Engineer: A loop phenylalanine stands out at this site on CheD, a chemotaxis protein from the Telluria group, and our binder is a nanobody.

The target sequence: MAITLPRPAMSANAMQPQQTDVRHVWAGAFAVGTGDMVLTALLGSCVGIGIIWRRKKRCALAHCLLAEAPAGDSGLDIRYVSNAVPALLRGLGARPEDYAELEVVAAGGASLFDHTQSPLRVGERNILAFDRAVATFGLRVVHQFLGGTQGSRITLHCATLTFDTRRLNGG

The starting binder: QLQLVESGGGLVQAGGSMRLSCAASGFTSSNEMGWHRQAPGKQRELVAKIILDESVYDDSVKGRFTISRDNTKNTVYLQMNSLKVEDTAVYYCAAAGFSGDYFGRYWGQGTQVTVSS

A model of the two together, with the target as the first chain:
């Protein structure tokens, strides 16, 4: 769980014509969305991998902490990019003949503390693993918001089949 | 209030061991946390990092240092074994976190580790 600071309370007085179903995809998890669902993740060195399947009106988002699953891994641990991409494809119900129409969006992979003199670049390793997975499955990346030194947010709007990526202001 | 407070530093002979502690008020296991060090005349460098139950180490300390977390005490540790003179530095606890749309990086005040030959 990321640290959560209090935000100003939203007033319940306002008439709300409708509400969206916002799903926060936590580290080590993924979700598949349809309809009014909104999938979102806050990303540091982790990578958010989103897929929009426009024809089927489905979206999916994974939040990965680490690049490659170790040898002998079951393939079920979504903390790893290498496991997450196949899991997203299965969760969407996509078969290989569908892969070319999928639209992949990625964000995160920042180097939060790695200024100099350290080869320990978790974010960079996650980006490389993402690139390998895209190549392995022949996926089309339509947007990348990767790297840097700041946190970011990725959001998929399943109702409109759109996405947003943005850098978070830091203190 | 988010706060990182290091303890456990001091003087130790080469080959010895030492355990650093970081009291991490307001942080959780989902926060990326780590230990950095700054030797005299050098830039601060990452030593070890932990998120959830996964840890990553700089090559210079692999096999000698272990980062761990005690969720019941909200504390992150750095166990340092087989210490060398080149491990002499000020060691800082660090964490990164989110509050809604705000992203923050937080540092402790540091604790001195001096390894004598």
């Amino acid at each position: 769980m990321a640290i959560t600071l209090p935000r100003p309370a939203m007033s319940a007085n306002a008439m709300q014509p409708q509400q969206t179903d916002v799903r926060h995809v936590w580290a080590g998890a993924f979700a598949v969305g349809t309809g009014d669902m909104v999938l979102t993740a806050l990303l540091g060195s982790c990578v958010g991998i989103g897929i929009i399947w426009r024809r089927k009106k489905r979206c999916a988002l994974a939040h990965c902490l680490l690049a490659e699953a170790p040898a002998g891994d079951s393939g079920l641990d979504i903390r790893y990019v290498s496991n997450a991409v196949p899991a997203l494809l299965r969760g969407l119900g996509a078969r290989p003949e569908d892969y070319a129409e999928l639209e992949v969006v990625a964000a995160g992979g920042a180097s939060l503390f790695d200024h100099t003199q350290s080869p320990l670049r978790v974010g960079e390793r996650n980006i490389l693993a993402f690139d390998r997975a895209v190549a392995t499955f022949g996926l089309r990346v339509v947007h990348q918001f990767l790297g840097g030194t700041q946190g970011s947010r990725i959001t998929l709007h399943c109702a409109t089949l759109t996405f947003d990526t943005r850098r978070l202001n830091g203190g | 209030q988010l706060q990182l407070v290091e303890s456990g530093g001091g003087l130790v002979q080469a080959g010895g061991s030492m355990r650093l502690s970081c009291a991490a008020s307001g942080f959780t296991s989902s926060n990326e946390m780590g230990w950095h060090r700054q030797a005299p005349g050098k830039q601060r460098e990452l030593v070890a990092k932990i998120i959830l139950d996964e840890s990553v180490y700089d090559d210079s300390v692999k096999g000698r240092f272990t980062i761990s977390r005690d969720n019941t005490k909200n504390t992150v540790y750095l166990q340092m074994n087989s210490l060398k003179v080149e491990d002499t530095a000020v060691y800082y606890c660090a964490a990164a976190g989110f509050s809604g749309d705000y992203f923050g990086r937080y540092w402790g005040q540091g604790t001195q580790v001096t390894v004598s030959s």

Analyst: That is target Phe113, surrounded by binder His36, Ala94, Ala96, Arg105 and Trp107. Numbering runs sequentially along each chain, without an antibody scheme. Every structure and every effect on binding here is computed, not measured.

Engineer: Binder Arg105, in CDR3, lies against target Phe113 and hydrogen-bonds to the Thr149 backbone. Which way does R105I shift affinity?

Analyst: Downward; predicted affinity drops. The binder has no reliable placement, so the new contacts are unknown. Isoleucine's side chain cannot hydrogen-bond, which may be the cost.

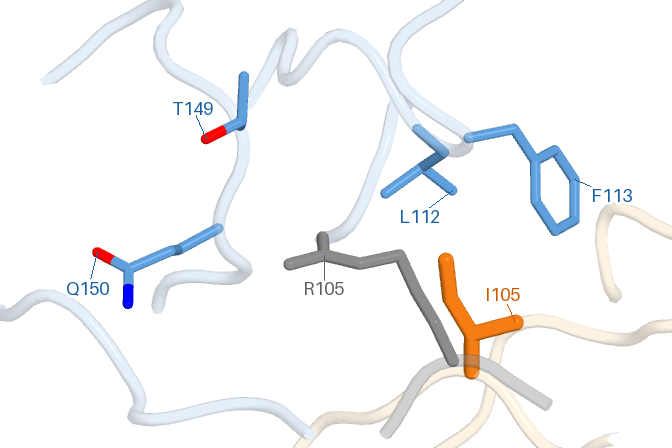
R105I with target Leu112, Phe113, Thr149 and Gln150, the old side chain gray, the new one orange and the target's residues blue. Here and below, any dashes link polar atoms that lie close in one sampled model; the text follows the consensus of the predictions, so the two can differ.

Engineer: Binder Ser30, in CDR1, makes no consistent contact. With S30I, would binding get stronger?

Analyst: No, it is predicted to weaken instead. No dependable pose emerges, and the contacts don't explain why.

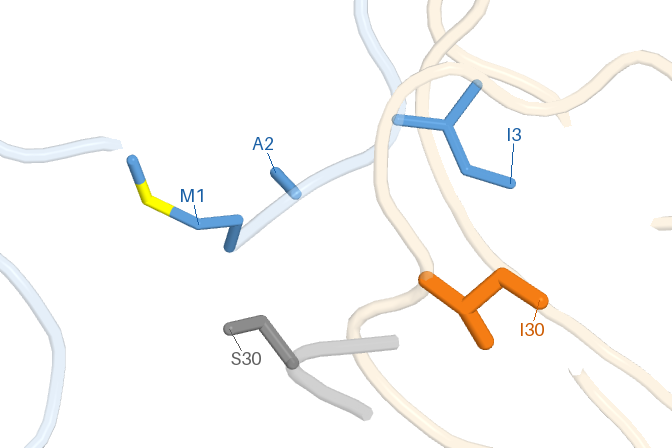
S30I, laid onto the earlier design's pose, near target Met1, Ala2 and Ile3.

Engineer: Binder Ala94, at the base of CDR3, touches target Phe113. Does A94I reduce binding?

Analyst: No, predicted binding holds. Isoleucine meets the same ring, and its extra bulk apparently adds nothing. Ties are not carried forward, so the start remains the running best.

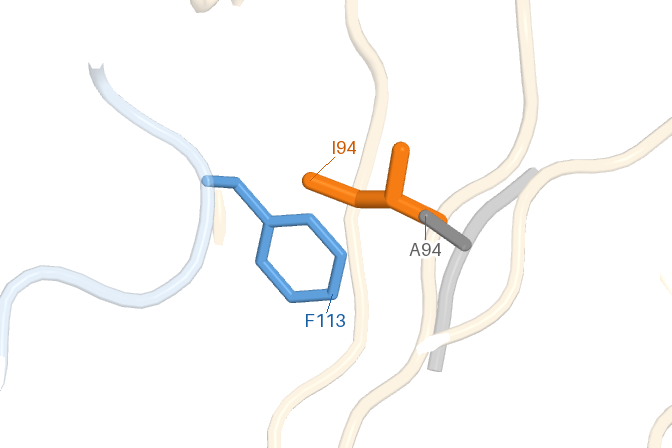
A94I beside target Phe113.

Engineer: Binder Phe98, in CDR3, sits against target Leu42, Leu43, Gly151 and Leu168. Where does F98Y move affinity?

Analyst: Downward, by the prediction, and the pose becomes uncertain. The added hydroxyl may be too bulky or too polar for this leucine-rich patch.

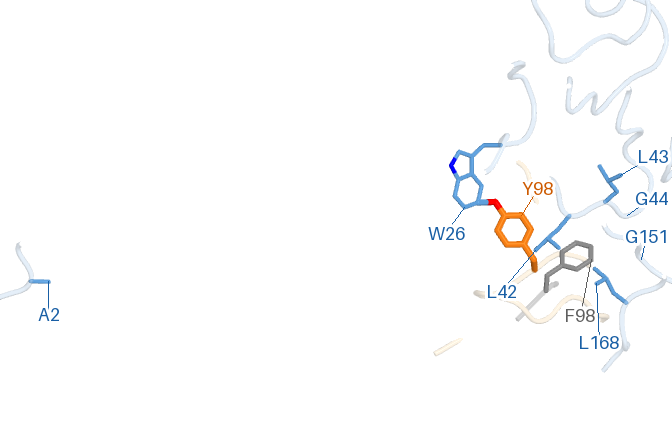
F98Y among target residues including Leu42, Leu43, Gly151 and Leu168.

Engineer: Binder Glu54, in CDR2, touches target Leu66 and forms a salt bridge with Arg79. Would E54L strengthen binding?

Analyst: Yes, it is predicted to get stronger. Leucine contacts target Leu65, Leu66, Arg79 and Tyr80, and binder Val56 now reaches target Leu66 too. Covering this largely nonpolar surface probably outweighs the lost charge pair. This design becomes the running best.

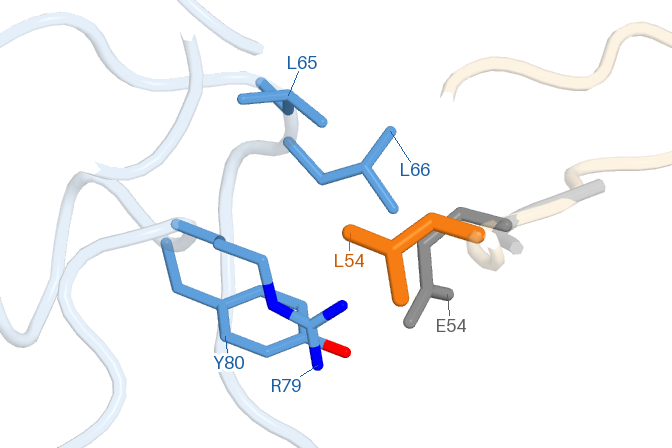
E54L with target Leu65, Leu66, Arg79 and Tyr80.

Engineer: In that design, binder Phe98 touches target Ile3, Leu42, Leu43 and Leu168. Does F98L reduce binding?

Analyst: No, modelled binding holds. Leucine keeps only target Leu42 and Leu43, suggesting that a smaller hydrophobic group suffices. Phenylalanine stays in the running best.

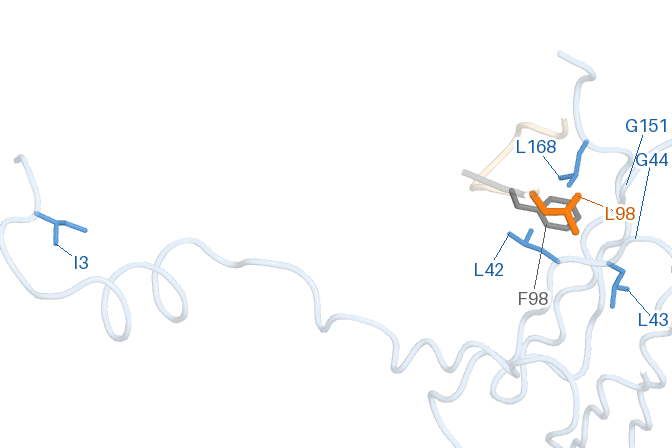
F98L with target residues including Ile3, Leu42, Leu43 and Leu168.

Engineer: Binder Asn31, in CDR1, hydrogen-bonds to the backbone of target Met1. Which way does N31L shift affinity?

Analyst: Neither way; predicted affinity is about unchanged. Leucine finds no lasting partner and the pose moves, separating binder Lys49 from target Val122 and binder Phe103 from target Leu168. The bond to the target's chain end seems dispensable.

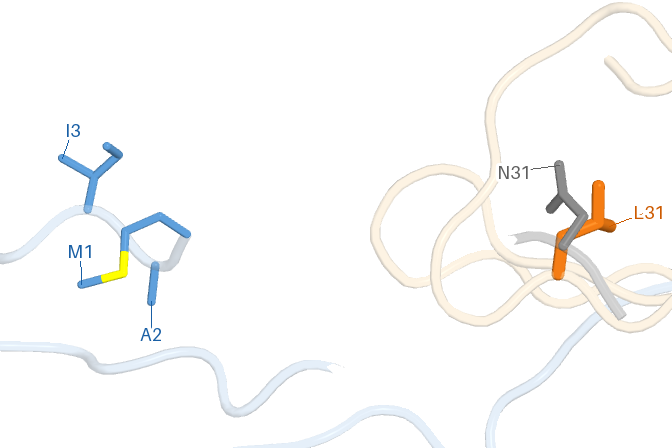
N31L near target Met1, Ala2 and Ile3.

Engineer: Binder Tyr102, in CDR3, rests on target Gly170. Would Y102Q make binding stronger?

Analyst: No, it is expected to stay about the same. Glutamine only grazes target Asn169, so the ring probably contributes little.

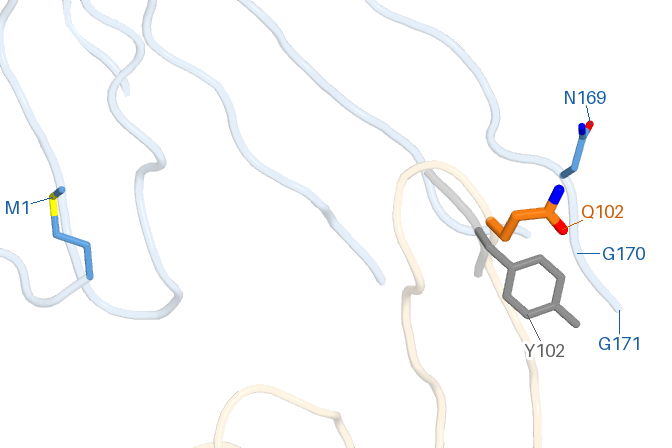
Y102Q near target Met1, Asn169, Gly170 and Gly171.

Engineer: Binder Phe98 still meets target Ile3, Leu42, Leu43 and Leu168. Does F98W reduce binding?

Analyst: Yes, predicted binding falls. Tryptophan contacts target Leu42, Leu43, Gly151 and Leu168, but binder Phe103 loses its hold on that last leucine. With leucine tolerated and both tyrosine and tryptophan disfavored, the likely limit is size.

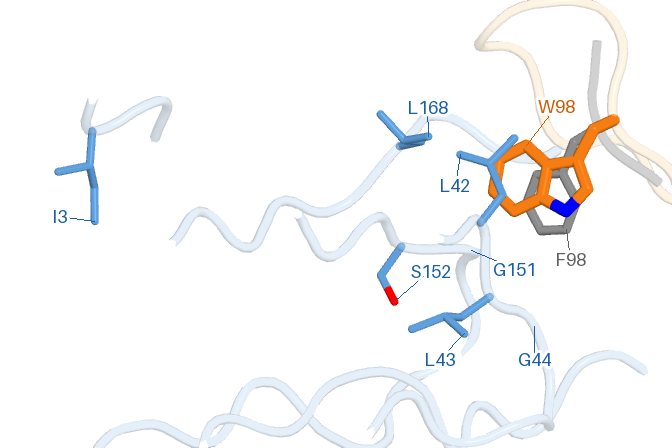
F98W among target residues including Leu42, Leu43, Gly151 and Leu168.

Engineer: In the running best, binder Arg105 touches target Phe113 and hydrogen-bonds to Gln150 and the backbones of Leu112 and Thr149. In which direction does R105V take affinity?

Analyst: Downward; computed affinity drops. Valine still touches target Phe113, but the hydrogen bonds vanish and the binder repositions. Nonpolar contact alone appears insufficient here.

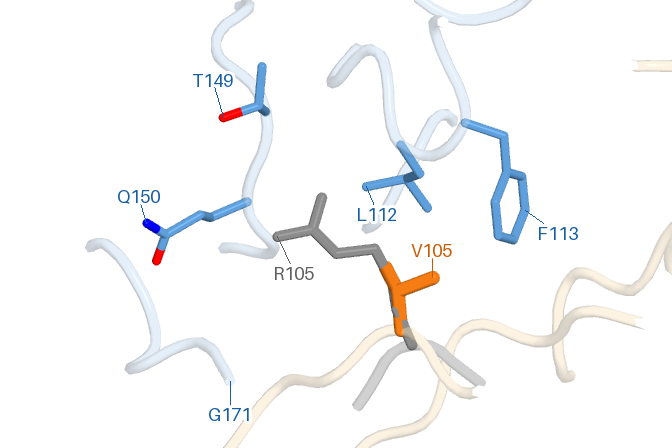
R105V with target Leu112, Phe113, Thr149, Gln150 and Gly171.

Engineer: Binder Thr28, in CDR1, has no regular partner on the target. If the binder carried T28S, would it bind more strongly?

Analyst: No, predicted binding stays about the same. Serine has no partner either, so the missing methyl probably goes unnoticed.

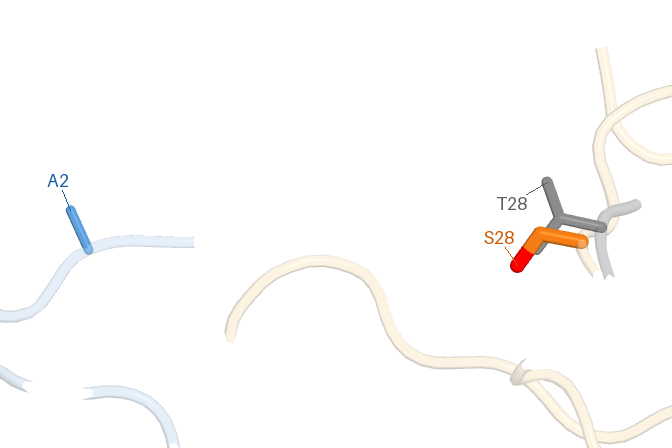
T28S near target Ala2.

Engineer: Binder Asp58, in CDR2, just brushes target Pro119 and Leu120. Does D58W reduce binding?

Analyst: No, binding holds in the prediction. Tryptophan settles against target Pro119. Aromatic rings often pair well with proline, but this contact may be too peripheral to matter.

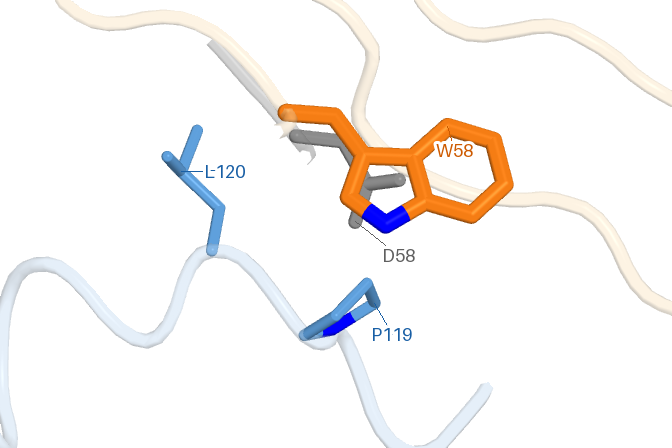
D58W beside target Pro119 and Leu120.

Engineer: Return to binder Arg105, lying on target Phe113 and bonded to Leu112, Thr149 and Gln150. Which way does R105W shift affinity?

Analyst: Sharply downward; the predicted loss is large, and no trustworthy pose remains. A rigid indole probably cannot reproduce arginine's spread of hydrogen bonds, and it may crowd the site as well.

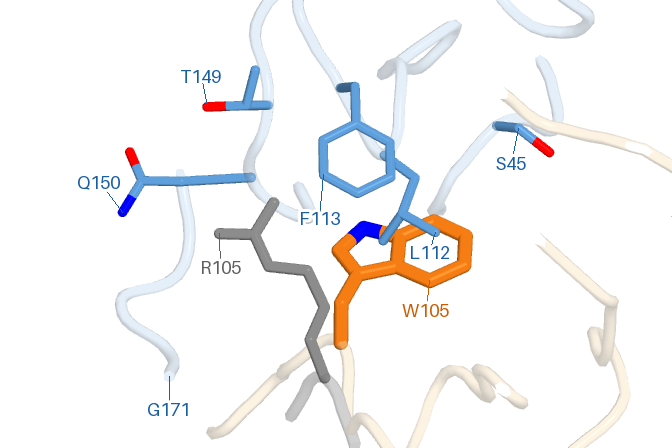
R105W with target residues including Leu112, Phe113, Thr149 and Gln150.

Engineer: Binder Gly97, in CDR3, has no persistent contact with the target. Would G97V strengthen binding?

Analyst: Yes, modelled binding gets stronger. Valine has no persistent contact either, but the backbone of binder Gly100 gains a hydrogen bond to target Arg153, while binder Tyr102 leaves target Gly170. Replacing a flexible glycine may steady the loop, though the contacts alone don't establish that. The running best now carries E54L/G97V.

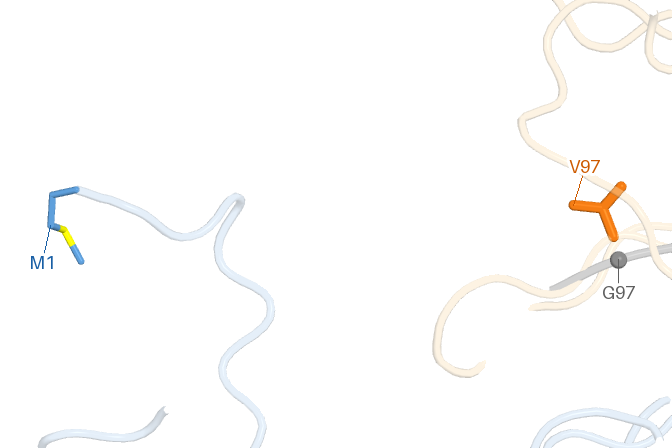
G97V with target Met1.

Engineer: Now binder Arg105 hydrogen-bonds to the backbones of target Leu112, Thr149 and Gly171, and lies against Leu112, Phe113 and Gly171. Does R105S reduce binding?

Analyst: Yes, it is predicted to. Serine makes only glancing contact with target Phe113, and binder Tyr102 parts from target Asn169. Serine is polar, but presumably too short to reach those backbone groups.

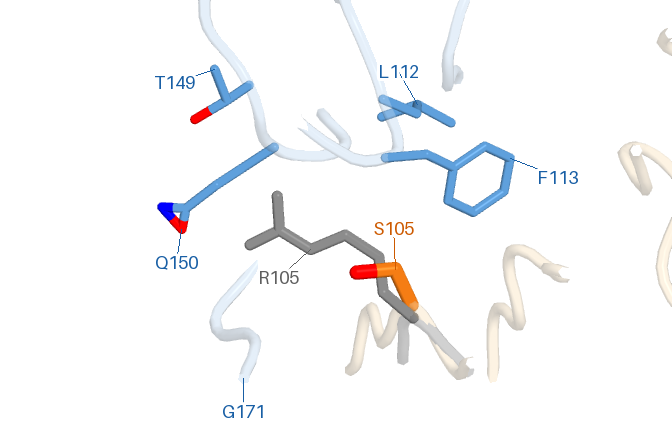
R105S with target Leu112, Phe113, Thr149, Gln150 and Gly171.

Engineer: Binder Leu54 contacts target Leu65, Leu66, Arg79 and Tyr80. Where does L54Y send affinity?

Analyst: Far downward, by the prediction. Tyrosine retains only target Leu66, and binder Tyr102 trades target Asn169 for Gly170. The long, flat ring with its polar tip probably cannot sit where compact leucine does.

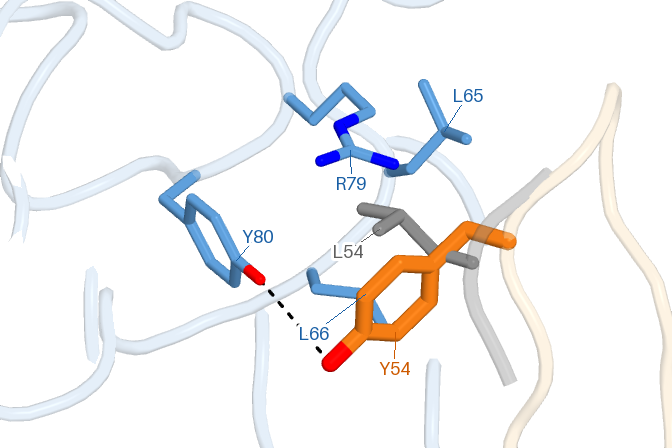
L54Y with target Leu65, Leu66, Arg79 and Tyr80.

Engineer: Binder Tyr57, in CDR2, skims target Leu120. With Y57W, would binding get stronger?

Analyst: No, it is expected to stay about the same. Tryptophan meets that leucine just as lightly, so the larger ring apparently buries little more.

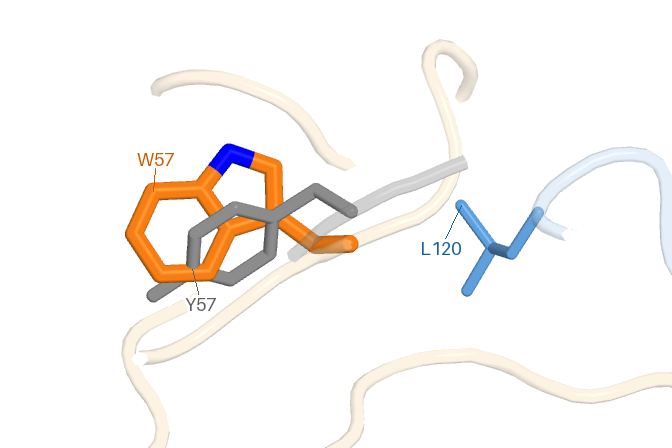
Y57W near target Leu120.

Engineer: Which design comes out best overall?

Analyst: The one carrying E54L/G97V. Its predicted binding is far better than the start's, although the modelled interface is only moderately confident.

Its sequence: QLQLVESGGGLVQAGGSMRLSCAASGFTSSNEMGWHRQAPGKQRELVAKIILDLSVYDDSVKGRFTISRDNTKNTVYLQMNSLKVEDTAVYYCAAAVFSGDYFGRYWGQGTQVTVSS

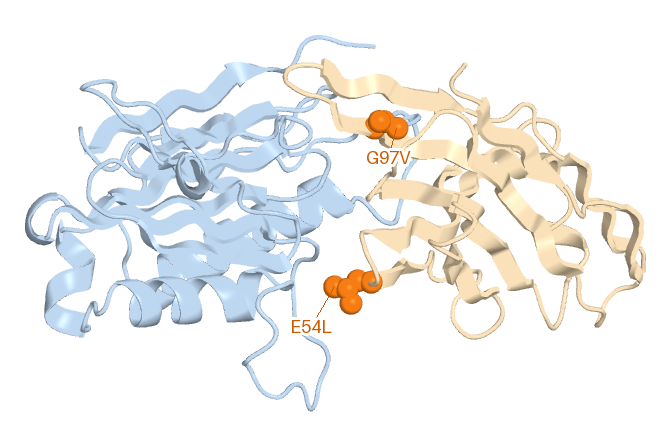
The whole final complex, target pale blue and binder pale orange, with the E54L/G97V side chains as orange spheres.

Engineer: So what does this target want from a binder?

Analyst: The predictions favor well-fitted nonpolar side chains backed by specific polar contacts. Target Phe113 is enclosed by binder His36, Ala94, Ala96, Trp107 and Arg105. At binder position 105 they favor arginine, probably because it both lies along that ring and reaches several target backbone groups. Isoleucine, valine, serine and especially tryptophan all lower predicted binding.

The leucine-rich patches favor hydrophobic residues of limited size. At binder position 54, facing target Leu65, Leu66 and Tyr80, leucine is preferred to glutamate and strongly preferred to tyrosine. At binder position 98, facing target Leu42 and Leu43, phenylalanine or leucine serves, while tyrosine and tryptophan are best avoided. Valine is favored over glycine at binder position 97, perhaps for shaping CDR3.

The modelled interface also includes salt bridges from binder Asp53 to target Arg79 and from binder Asp101 to target Arg153, hydrogen bonding from binder Glu32 to target Ser45, and backbone pairing of binder Phe103 with the target's tail, though no change tests these. The changes at binder positions 28, 31, 57, 58, 94 and 102 bring no predicted gain. Even so, a position without contacts is not automatically free to vary, since the predictions favor keeping binder Ser30 over isoleucine.